Student: What is the target?

Tutor: A DUF3168 domain-containing protein from a Sphingomonadales bacterium; our sequence may be just one domain of it. The site is a largely nonpolar helical surface beside some strands and a loop. Every structure and binding outcome here is a computed prediction, with no assay behind it.

Student: The target sequence is: MMDLQAAFRARLVANTTINSLTGGRVAWGGRPQGTALPAIVLTKAAPGQDWTHGGTDGLIRPWVQFDIWSATYPSGAAIAVAVQSEMQRLTDVTAGGWVFKAPGELVGDQWPGPEDLPGGGTAYRVIQDYRFWAQPA

The starting design, a 79-residue minibinder, is: DDDDEEEMERRFREMLRSGEISALERRIRRAFRNAGMSPETIDDIVAQIFAALARLADDPRSSELRLVFRVLRAVIESH

Predicted starting complex, target first:
């Protein structure tokens, strides 16, 4: 059984649309530096989230932020649509020894303006927050 | 801004009612093709977009769809 973060990433890259749009560049952690675009950076959306053992049967409710980086608006928008479609599926998803209970809930979104890159060019961001239930399979 | 988002939603709802869906689909596909997406990826994401559009017609949870259409429309019209 993978840890929850690894399992969640595995779920996302198993979605062929997300994988194709991002080139598999889905990662937990900080802002991608030197990372090719487009990419998704995943973080815990609120500090102090406890993803260790939860209540009955290990059920927990993560709150995850997707920070979607892209070189163009169409690419970022497409990734946001694909992420929302995956997270709001009507069926549970099993990945990495975890069951992700359907559906996930979009609880926030931000569309900040483009950012100039130090080496030239522009990066676009879409920030989406999701909450969902998960438990060990 | 909020006024732009409401106008974009109104325009998209009018496009749905008028039956201009084929023209919208072609413009979206062109934008994705110009962004370098493969035909298979374009088919998948276009299907997801139009599934969301179908829910707008039957389920007016417009805020999430409005944001998606706002970005896609702005990019499509600018290209």
């Amino acid at each position: 059984m993978m840890d929850l973060q690894a399992a969640f990433r595995a779920r996302l890259v198993a979605n062929t649309t997300i994988n194709s749009l991002t080139g598999g560049r889905v990662a937990w952690g900080g802002r991608p530096q030197g990372t090719a675009l487009p990419a998704i950076v995943l973080t815990k959306a609120a500090p102090g989230q406890d993803w260790t053992h939860g209540g009955t049967d290990g059920l927990i409710r993560p709150w995850v932020q997707f920070d979607i980086w892209s070189a163009t608006y169409p690419s970022g928008a497409a990734i946001a649509v694909a992420v929302q479609s995956e997270m709001q599926r009507l069926t549970d998803v099993t990945a990495g020894g975890w069951v992700f209970k359907a559906p996930g809930e979009l609880v926030g979104d931000q569309w900040p303006g483009p950012e100039d890159l130090p080496g030239g060019g522009t990066a676009y961001r879409v920030i989406q927050d999701y909450r969902f239930w998960a438990q060990p399979a | 801004d909020d006024d732009d988002e409401e106008e974009m939603e109104r325009r998209f709802r009018e496009m749905l009612r008028s039956g201009e869906i084929s023209a919208l689909e072609r413009r979206i596909r062109r934008a994705f093709r110009n962004a370098g997406m493969s035909p298979e990826t374009i088919d998948d994401i276009v299907a997801q977009i139009f599934a969301a559009l179908a829910r707008l017609a039957d389920d007016p949870r417009s805020s999430e769809l409005r944001l998606v259409f706002r970005v896609l429309r702005a990019v499509i019209e600018s290209h």

How do they meet?

Tutor: The binder's Phe32, Met37, Ile45 and Ile49 lie against the target's helices, around Leu21, Pro74, Ala78 and Val81. Its Thr41 and Gln48 hydrogen-bond to target Ser20 and Thr17, and its Leu67 and Val71 touch target Trp111. Each trial mutates the binder, building on the best design so far.

Student: The first trial changes isoleucine 45 to methionine and glutamate 64 to tryptophan. Which way do they push predicted binding?

Tutor: Downward. Ile45, in the binder's third helix, sits against target Thr17, Ala78, Val81 and Ala82, while Glu64, in the fourth, only grazes Gln84 and Gln88. Flexible methionine may fit less snugly, or tryptophan may be too bulky. The variant has no reliable pose to settle it.

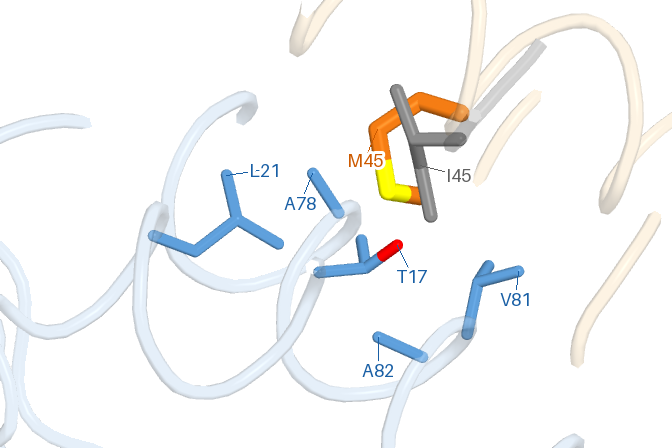
Isoleucine 45 to methionine near target Thr17, Ala78 and Val81, with the old side chain gray, the new one orange and target residues blue. Only one of the repeated predictions is pictured each time, with dashes for its possible hydrogen bonds; a bond that most other predictions lack is treated as absent in the text.

Student: With phenylalanine 32 to isoleucine and leucine 72 to phenylalanine, is binding expected to be more or less avid?

Tutor: Less avid, with no dependable placement. Phe32, in the second helix, covers target Pro74 and Ala78, and isoleucine lacks its flat ring. Leu72 has no lasting target contact, but enlarging it could disturb the binder itself.

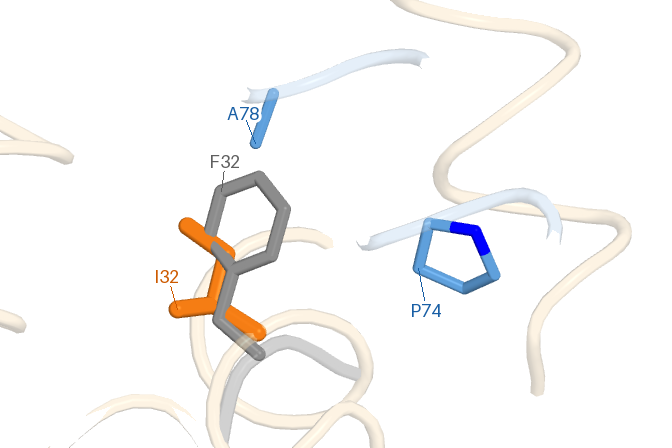
Phenylalanine 32 to isoleucine, overlaid on the earlier pose, near target Pro74 and Ala78.

Student: Predicted verdict on phenylalanine 32 to leucine with glutamate 64 to serine?

Tutor: Detrimental. Both side chains shrink, one over target Pro74 and the other near Gln84 and Gln88. The new pose is uncertain, so contacts cannot explain the loss.

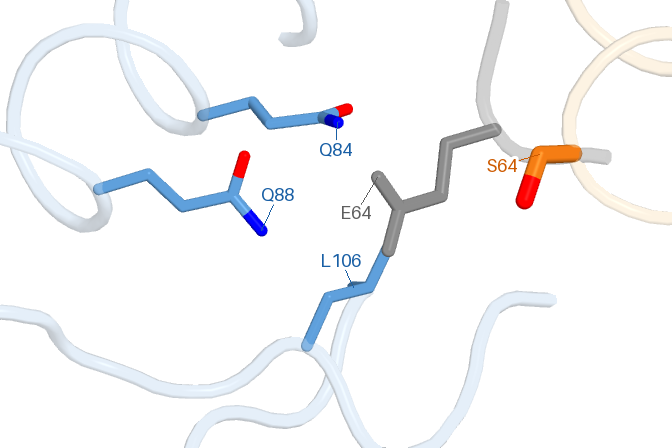
Glutamate 64 to serine, overlaid on the earlier pose, near target Gln84, Gln88 and Leu106.

Student: Do phenylalanine 32 to valine and isoleucine 49 to valine tighten modelled binding?

Tutor: No, they loosen it. Ile49 rests on target Val81, and Phe32 on Pro74 and Ala78. Shortening both may leave too little nonpolar contact, though no clear pose emerges.

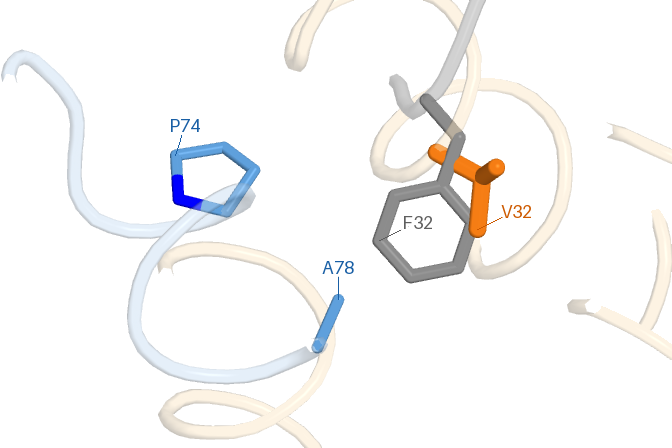
Phenylalanine 32 to valine, overlaid on the earlier pose, near target Pro74 and Ala78.

Student: What do glutamine 48 to isoleucine and valine 75 to lysine do to predicted affinity?

Tutor: They reduce it. Isoleucine cannot keep Gln48's hydrogen bond to target Thr17, and lysine adds charge where Val75 has no consistent target contact. With the placement in doubt, neither mutation can be singled out.

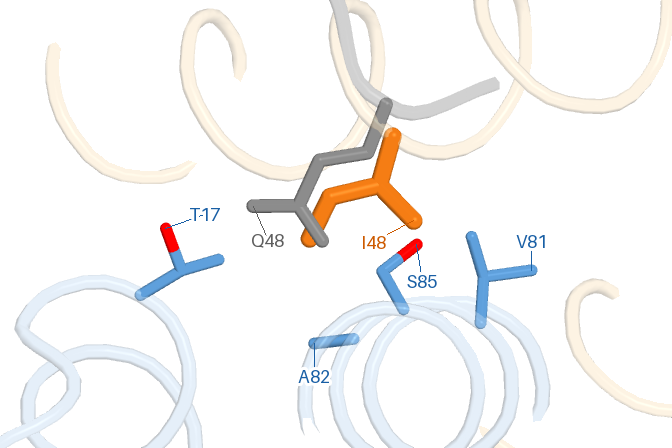
Glutamine 48 to isoleucine, overlaid on the earlier pose, near target Thr17, Val81 and Ser85.

Student: Do aspartate 44 to proline and valine 71 to phenylalanine strengthen or weaken the modelled complex?

Tutor: They weaken it, and the pose becomes unreliable. Asp44 hardly reaches target Thr17, but proline could distort the binder's third helix. Val71 fits against target Ala77 and Trp111, where a ring might be crowded.

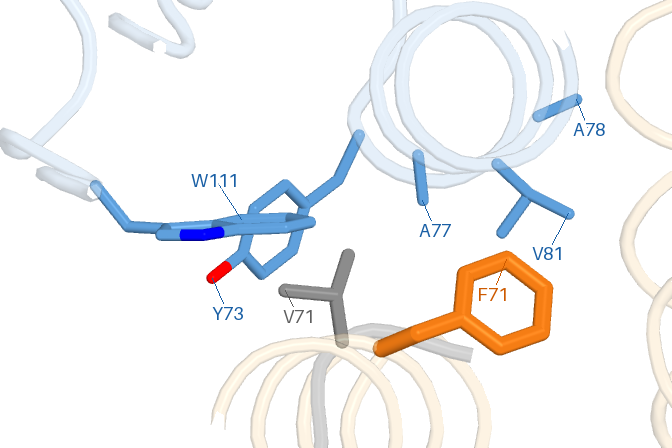
Valine 71 to phenylalanine near target Ala77, Val81 and Trp111.

Student: Where do glutamine 48 to glutamate and valine 68 to glutamate send predicted binding?

Tutor: Downward. Gln48 meets target Thr17 and Ser85, while Val68 makes no regular contact. The variant cannot be placed reliably; perhaps its added charges are costly to shield from water beside a nonpolar surface.

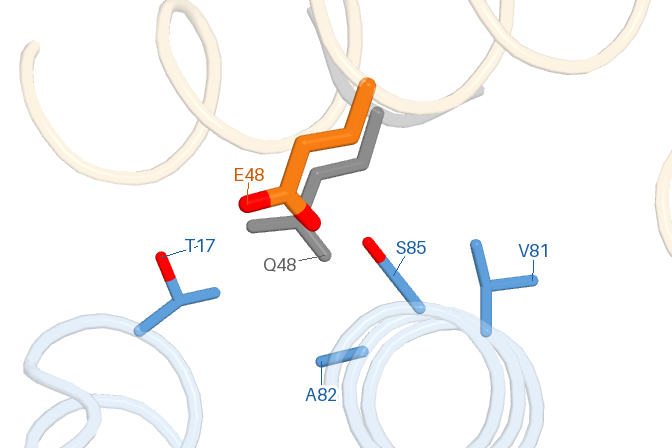
Glutamine 48 to glutamate near target Thr17, Val81 and Ser85.

Student: Is a variant with glutamate 64 to leucine and valine 75 to tryptophan predicted to bind more or less avidly?

Tutor: Less avidly. Neither original residue contributes much contact, and the replacements give no trustworthy pose. Adding nonpolar bulk does not guarantee a fit.

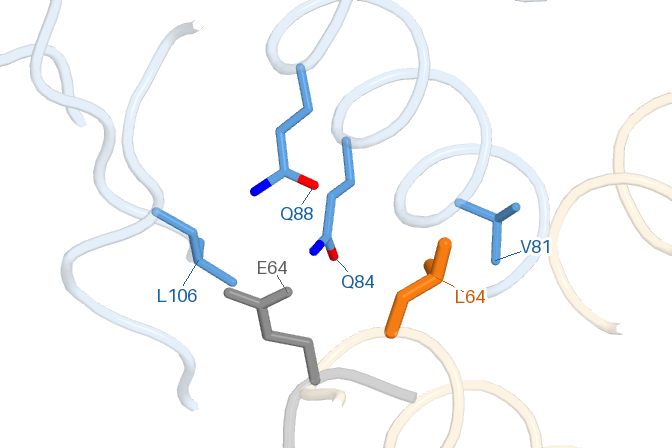
Glutamate 64 to leucine near target Gln84, Gln88 and Leu106.

Student: And the computed verdict on phenylalanine 32 to isoleucine with leucine 67 to arginine?

Tutor: Detrimental, with an unresolved pose. The ring over target Pro74 goes, and a charged side chain replaces the leucine against target Trp111. Disturbing both nonpolar contacts may be too much.

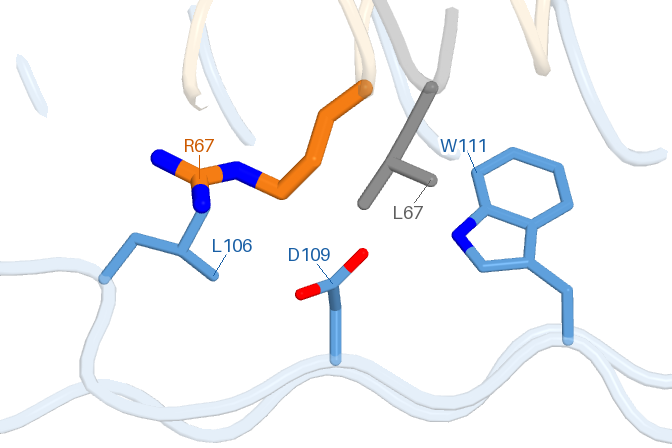
Leucine 67 to arginine, overlaid on the earlier pose, near target Leu106, Asp109 and Trp111.

Student: With isoleucine 49 to threonine and leucine 67 to phenylalanine, is tighter binding expected?

Tutor: No, looser. Threonine puts a polar hydroxyl where isoleucine meets target Val81, and phenylalanine enlarges the residue beside Trp111. Lacking a dependable pose, we cannot separate their effects.

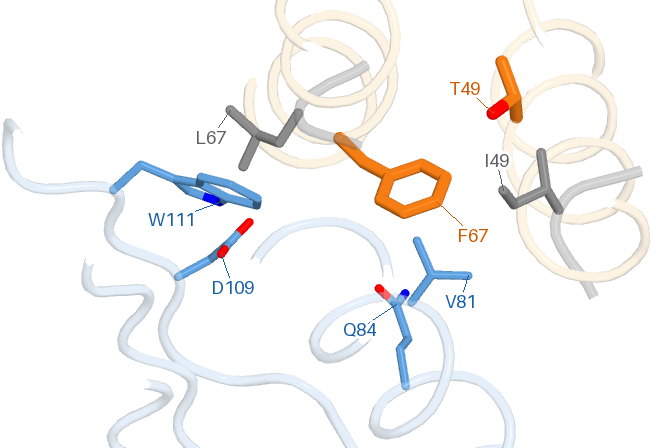
Leucine 67 to phenylalanine and isoleucine 49 to threonine near target Val81, Gln84 and Trp111.

Student: What happens to computed affinity with phenylalanine 32 to tyrosine and glutamate 64 to leucine?

Tutor: It falls, so the starting design remains the best design so far. Tyrosine adds a hydroxyl near target Pro74 and Ala78, and leucine removes a charge near Gln84 and Gln88. The placement is too uncertain to show which matters.

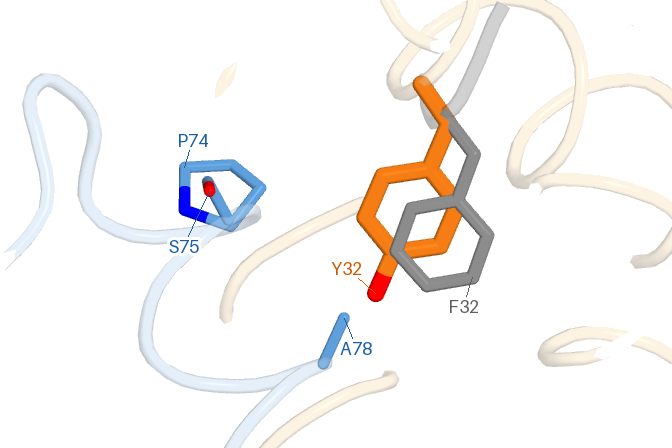
Phenylalanine 32 to tyrosine near target Pro74, Ser75 and Ala78.

Student: Do serine 63 to arginine and leucine 67 to phenylalanine strengthen or weaken the predicted complex?

Tutor: They strengthen it greatly, and both carry forward. Ser63 had no stable contact; Arg63 lies along target Leu106 and Val107 and hydrogen-bonds to the Leu106 backbone. Where Leu67 touched only Trp111, Phe67 also reaches target Ala80, Gln84, Leu106, Asp109 and Gln128. Binder Glu64 gains a hydrogen bond to Gln88, and binder Ala74 meets Trp111.

The ring appears to bridge the target's helix and strands while arginine secures the edge. Yet Phe67 also appeared in the weaker variant with Thr49, so the credit belongs to the pair.

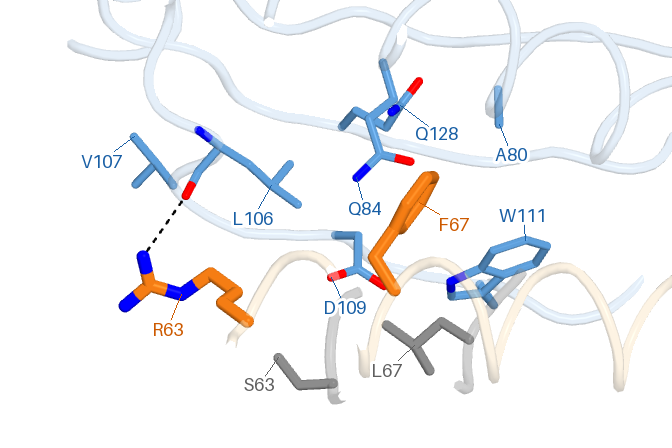
Leucine 67 to phenylalanine and serine 63 to arginine near target Gln84, Leu106, Val107 and Trp111.

Student: In which direction do isoleucine 45 to lysine and arginine 70 to glutamate move modelled binding?

Tutor: Sharply downward, leaving no reliable pose. In the best design so far, Ile45 nestles against target Thr17, Leu21 and Ala78, while Arg70 lies on Trp111 and forms a salt bridge with Asp109. Lysine would bring charge into a nonpolar patch, and glutamate would likely repel Asp109.

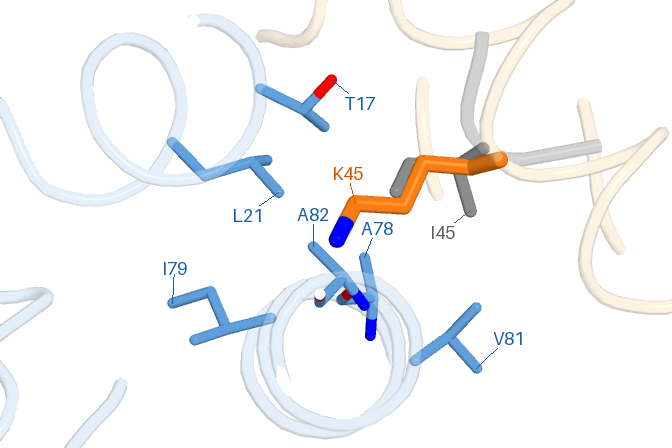
Isoleucine 45 to lysine, overlaid on the earlier pose, near target Thr17, Leu21 and Ala78.

Student: More or less avid, by prediction, with isoleucine 49 to leucine and valine 75 to alanine?

Tutor: Less avid. Leu49 still meets target Val81, and Ala75, like valine, only brushes Pro74 and Ala77. Binder Gln48 trades its hydrogen bond to target Ser85 for simple packing, and binder Ile45 gains contact with Val81. These small shifts do not clearly explain the decline.

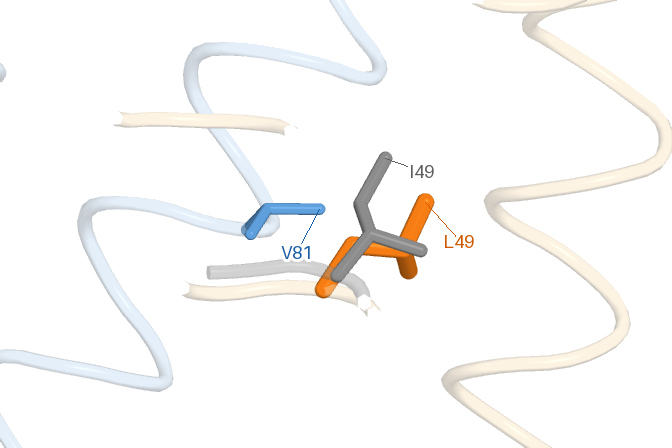
Isoleucine 49 to leucine beside target Val81.

Student: What is the predicted verdict on glutamine 48 to leucine with valine 68 to tyrosine?

Tutor: Beneficial, making this the best design so far. Leu48 gives up glutamine's hydrogen bonds to target Thr17 and Ser85 and rests against Val81 and Ser85. Val68 scarcely reached Gln84, whereas Tyr68 presses on both Gln84 and Val81. Binder Val75 also settles onto Pro74. Covering Val81 from two helices plausibly outweighs the lost bonds, though neither mutation is tested alone.

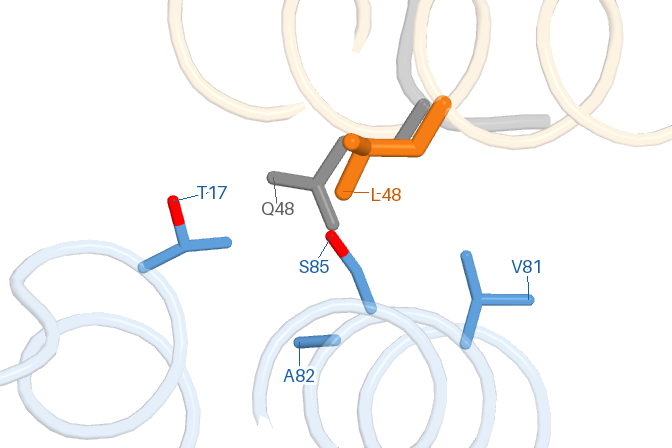
Glutamine 48 to leucine near target Thr17, Val81 and Ser85.

Student: Do glutamate 7 to arginine and phenylalanine 32 to leucine make expected binding tighter?

Tutor: No, it stays about as tight, and neither is kept. Position 7, in the first helix, has no steady target contact either way. Leu32 retains target Pro74 but loses Ala78. Binder Ile45 and Val75 lose contacts, while Tyr68 gains a hydrogen bond to target Gln84 and Met37 touches Ser75. Leucine at 32 seems tolerable in this setting.

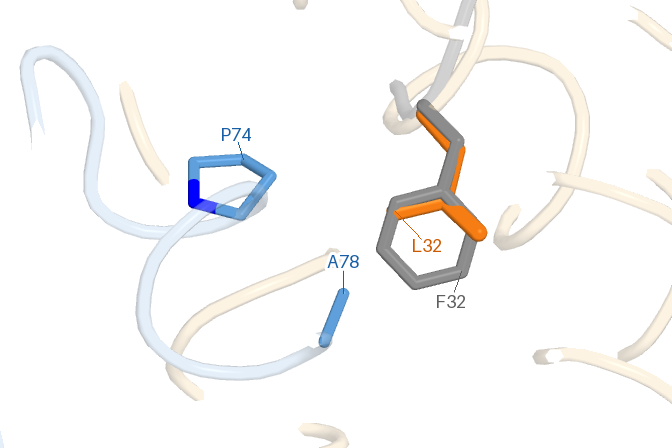
Phenylalanine 32 to leucine near target Pro74 and Ala78.

Student: What do glutamate 64 to serine and valine 71 to alanine do to modelled affinity?

Tutor: They leave it roughly alone and are not adopted. Ser64 hydrogen-bonds to target Gln84, which glutamate merely skimmed. Ala71 keeps Trp111 but loses Val81, which binder Phe67 now touches, perhaps compensating. Ser64 and Leu32 together weakened the starting design, so the surrounding residues may matter.

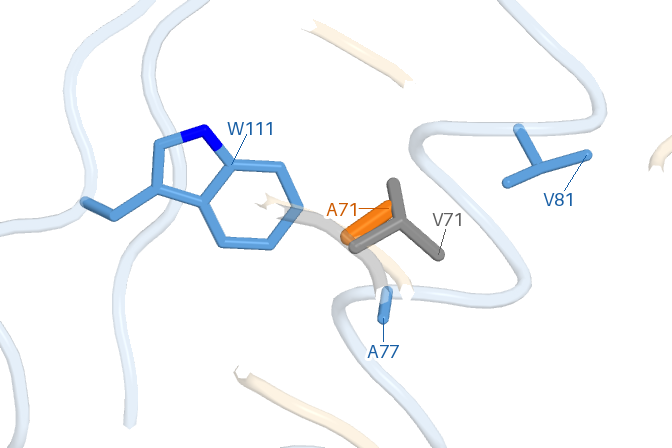
Valine 71 to alanine near target Ala77, Val81 and Trp111.

Student: Are alanine 31 to phenylalanine and alanine 74 to aspartate predicted to strengthen or weaken the complex?

Tutor: To weaken it greatly. Ala31 hardly met target Pro74, and Phe31 contacts both Pro74 and Tyr73. Binder Ala74 fitted against Tyr73 and Trp111; Asp74 hydrogen-bonds to Tyr73 but loses Trp111. Binder Ile45, Arg63 and Val75 also lose packing contacts. A charge beside those aromatic rings may be costly, or the new ring may shift the binder. New contacts alone do not promise improvement.

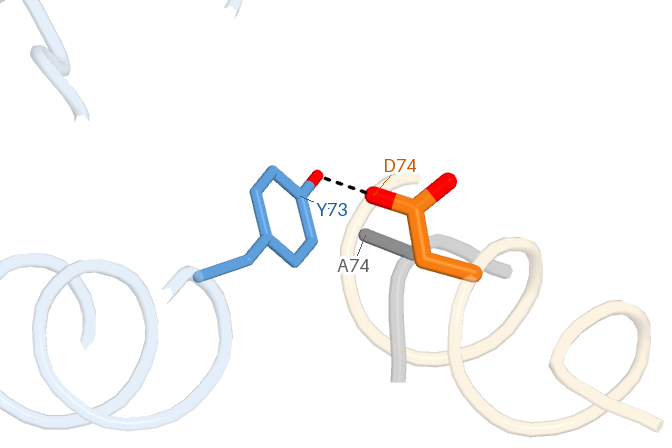
Alanine 74 to aspartate beside target Tyr73, with the old binder overlaid on the new pose.

Student: Which way does predicted binding go with phenylalanine 32 to tyrosine and tyrosine 68 to leucine?

Tutor: Downward. Tyr32 keeps target Pro74 and Ala78 and adds a hydrogen bond to the Pro74 backbone, but Leu68 barely reaches Val81 and Gln84. Binder Leu48 also slips off Val81, and Met37 and Thr41 lose Ala78 and Leu21. Thinner coverage of Val81 is a plausible cause, although Tyr32 has now appeared in two weaker variants.

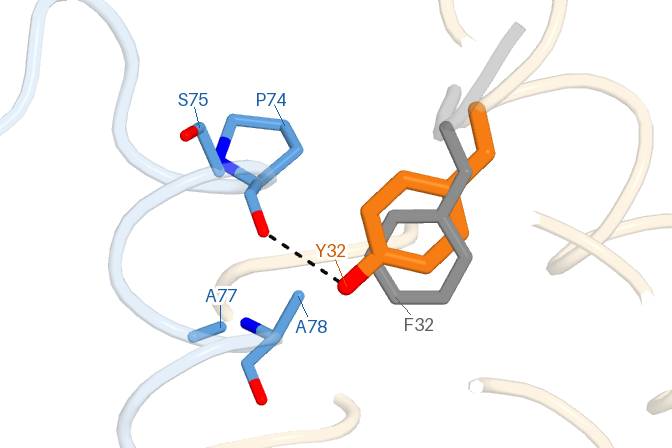
Phenylalanine 32 to tyrosine near target Pro74, Ser75 and Ala78.

Student: Which design comes out best overall?

Tutor: The one combining serine 63 to arginine, leucine 67 to phenylalanine, glutamine 48 to leucine and valine 68 to tyrosine. It is predicted to bind far better than the start, with a confidently modelled interface.

Its sequence is: DDDDEEEMERRFREMLRSGEISALERRIRRAFRNAGMSPETIDDIVALIFAALARLADDPRSRELRFYFRVLRAVIESH

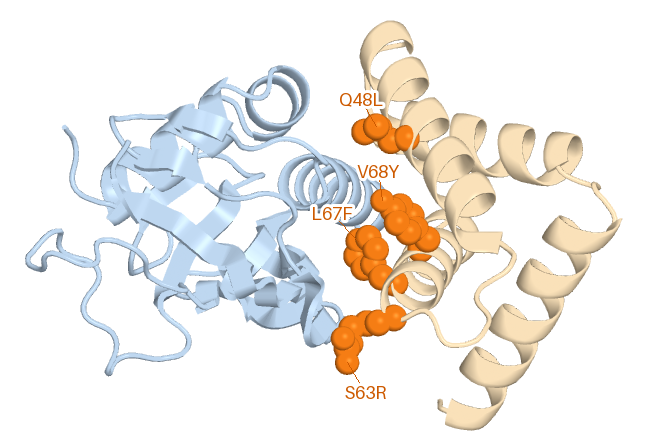
The whole final complex, with the target pale blue, the binder pale orange and side chains that differ from the start as orange spheres.

Student: So what does this target want from a binder?

Tutor: The predictions favor broad nonpolar coverage of its helices: binder Phe32 over Pro74 and Ala78, Ile45 against Leu21 and Ala78, and Leu48, Ile49 and Tyr68 around Val81. Toward the strands, they favor an aromatic ring at 67 paired with arginine at 63 along Leu106 and Val107. They also favor keeping binder Arg70 opposite target Asp109, and small nonpolar residues at 71 and 74 against Trp111. Leucine at 32, serine at 64 and alanine at 71 appear tolerable once the other contacts are in place.

They argue against charge at binder positions 45, 48, 68 and 74, a negative residue at 70, proline in the third helix, and shrinking 49 or 68. Since every trial pairs its mutations, these preferences are inferences, but close nonpolar fit seems to count for more here than an extra hydrogen bond.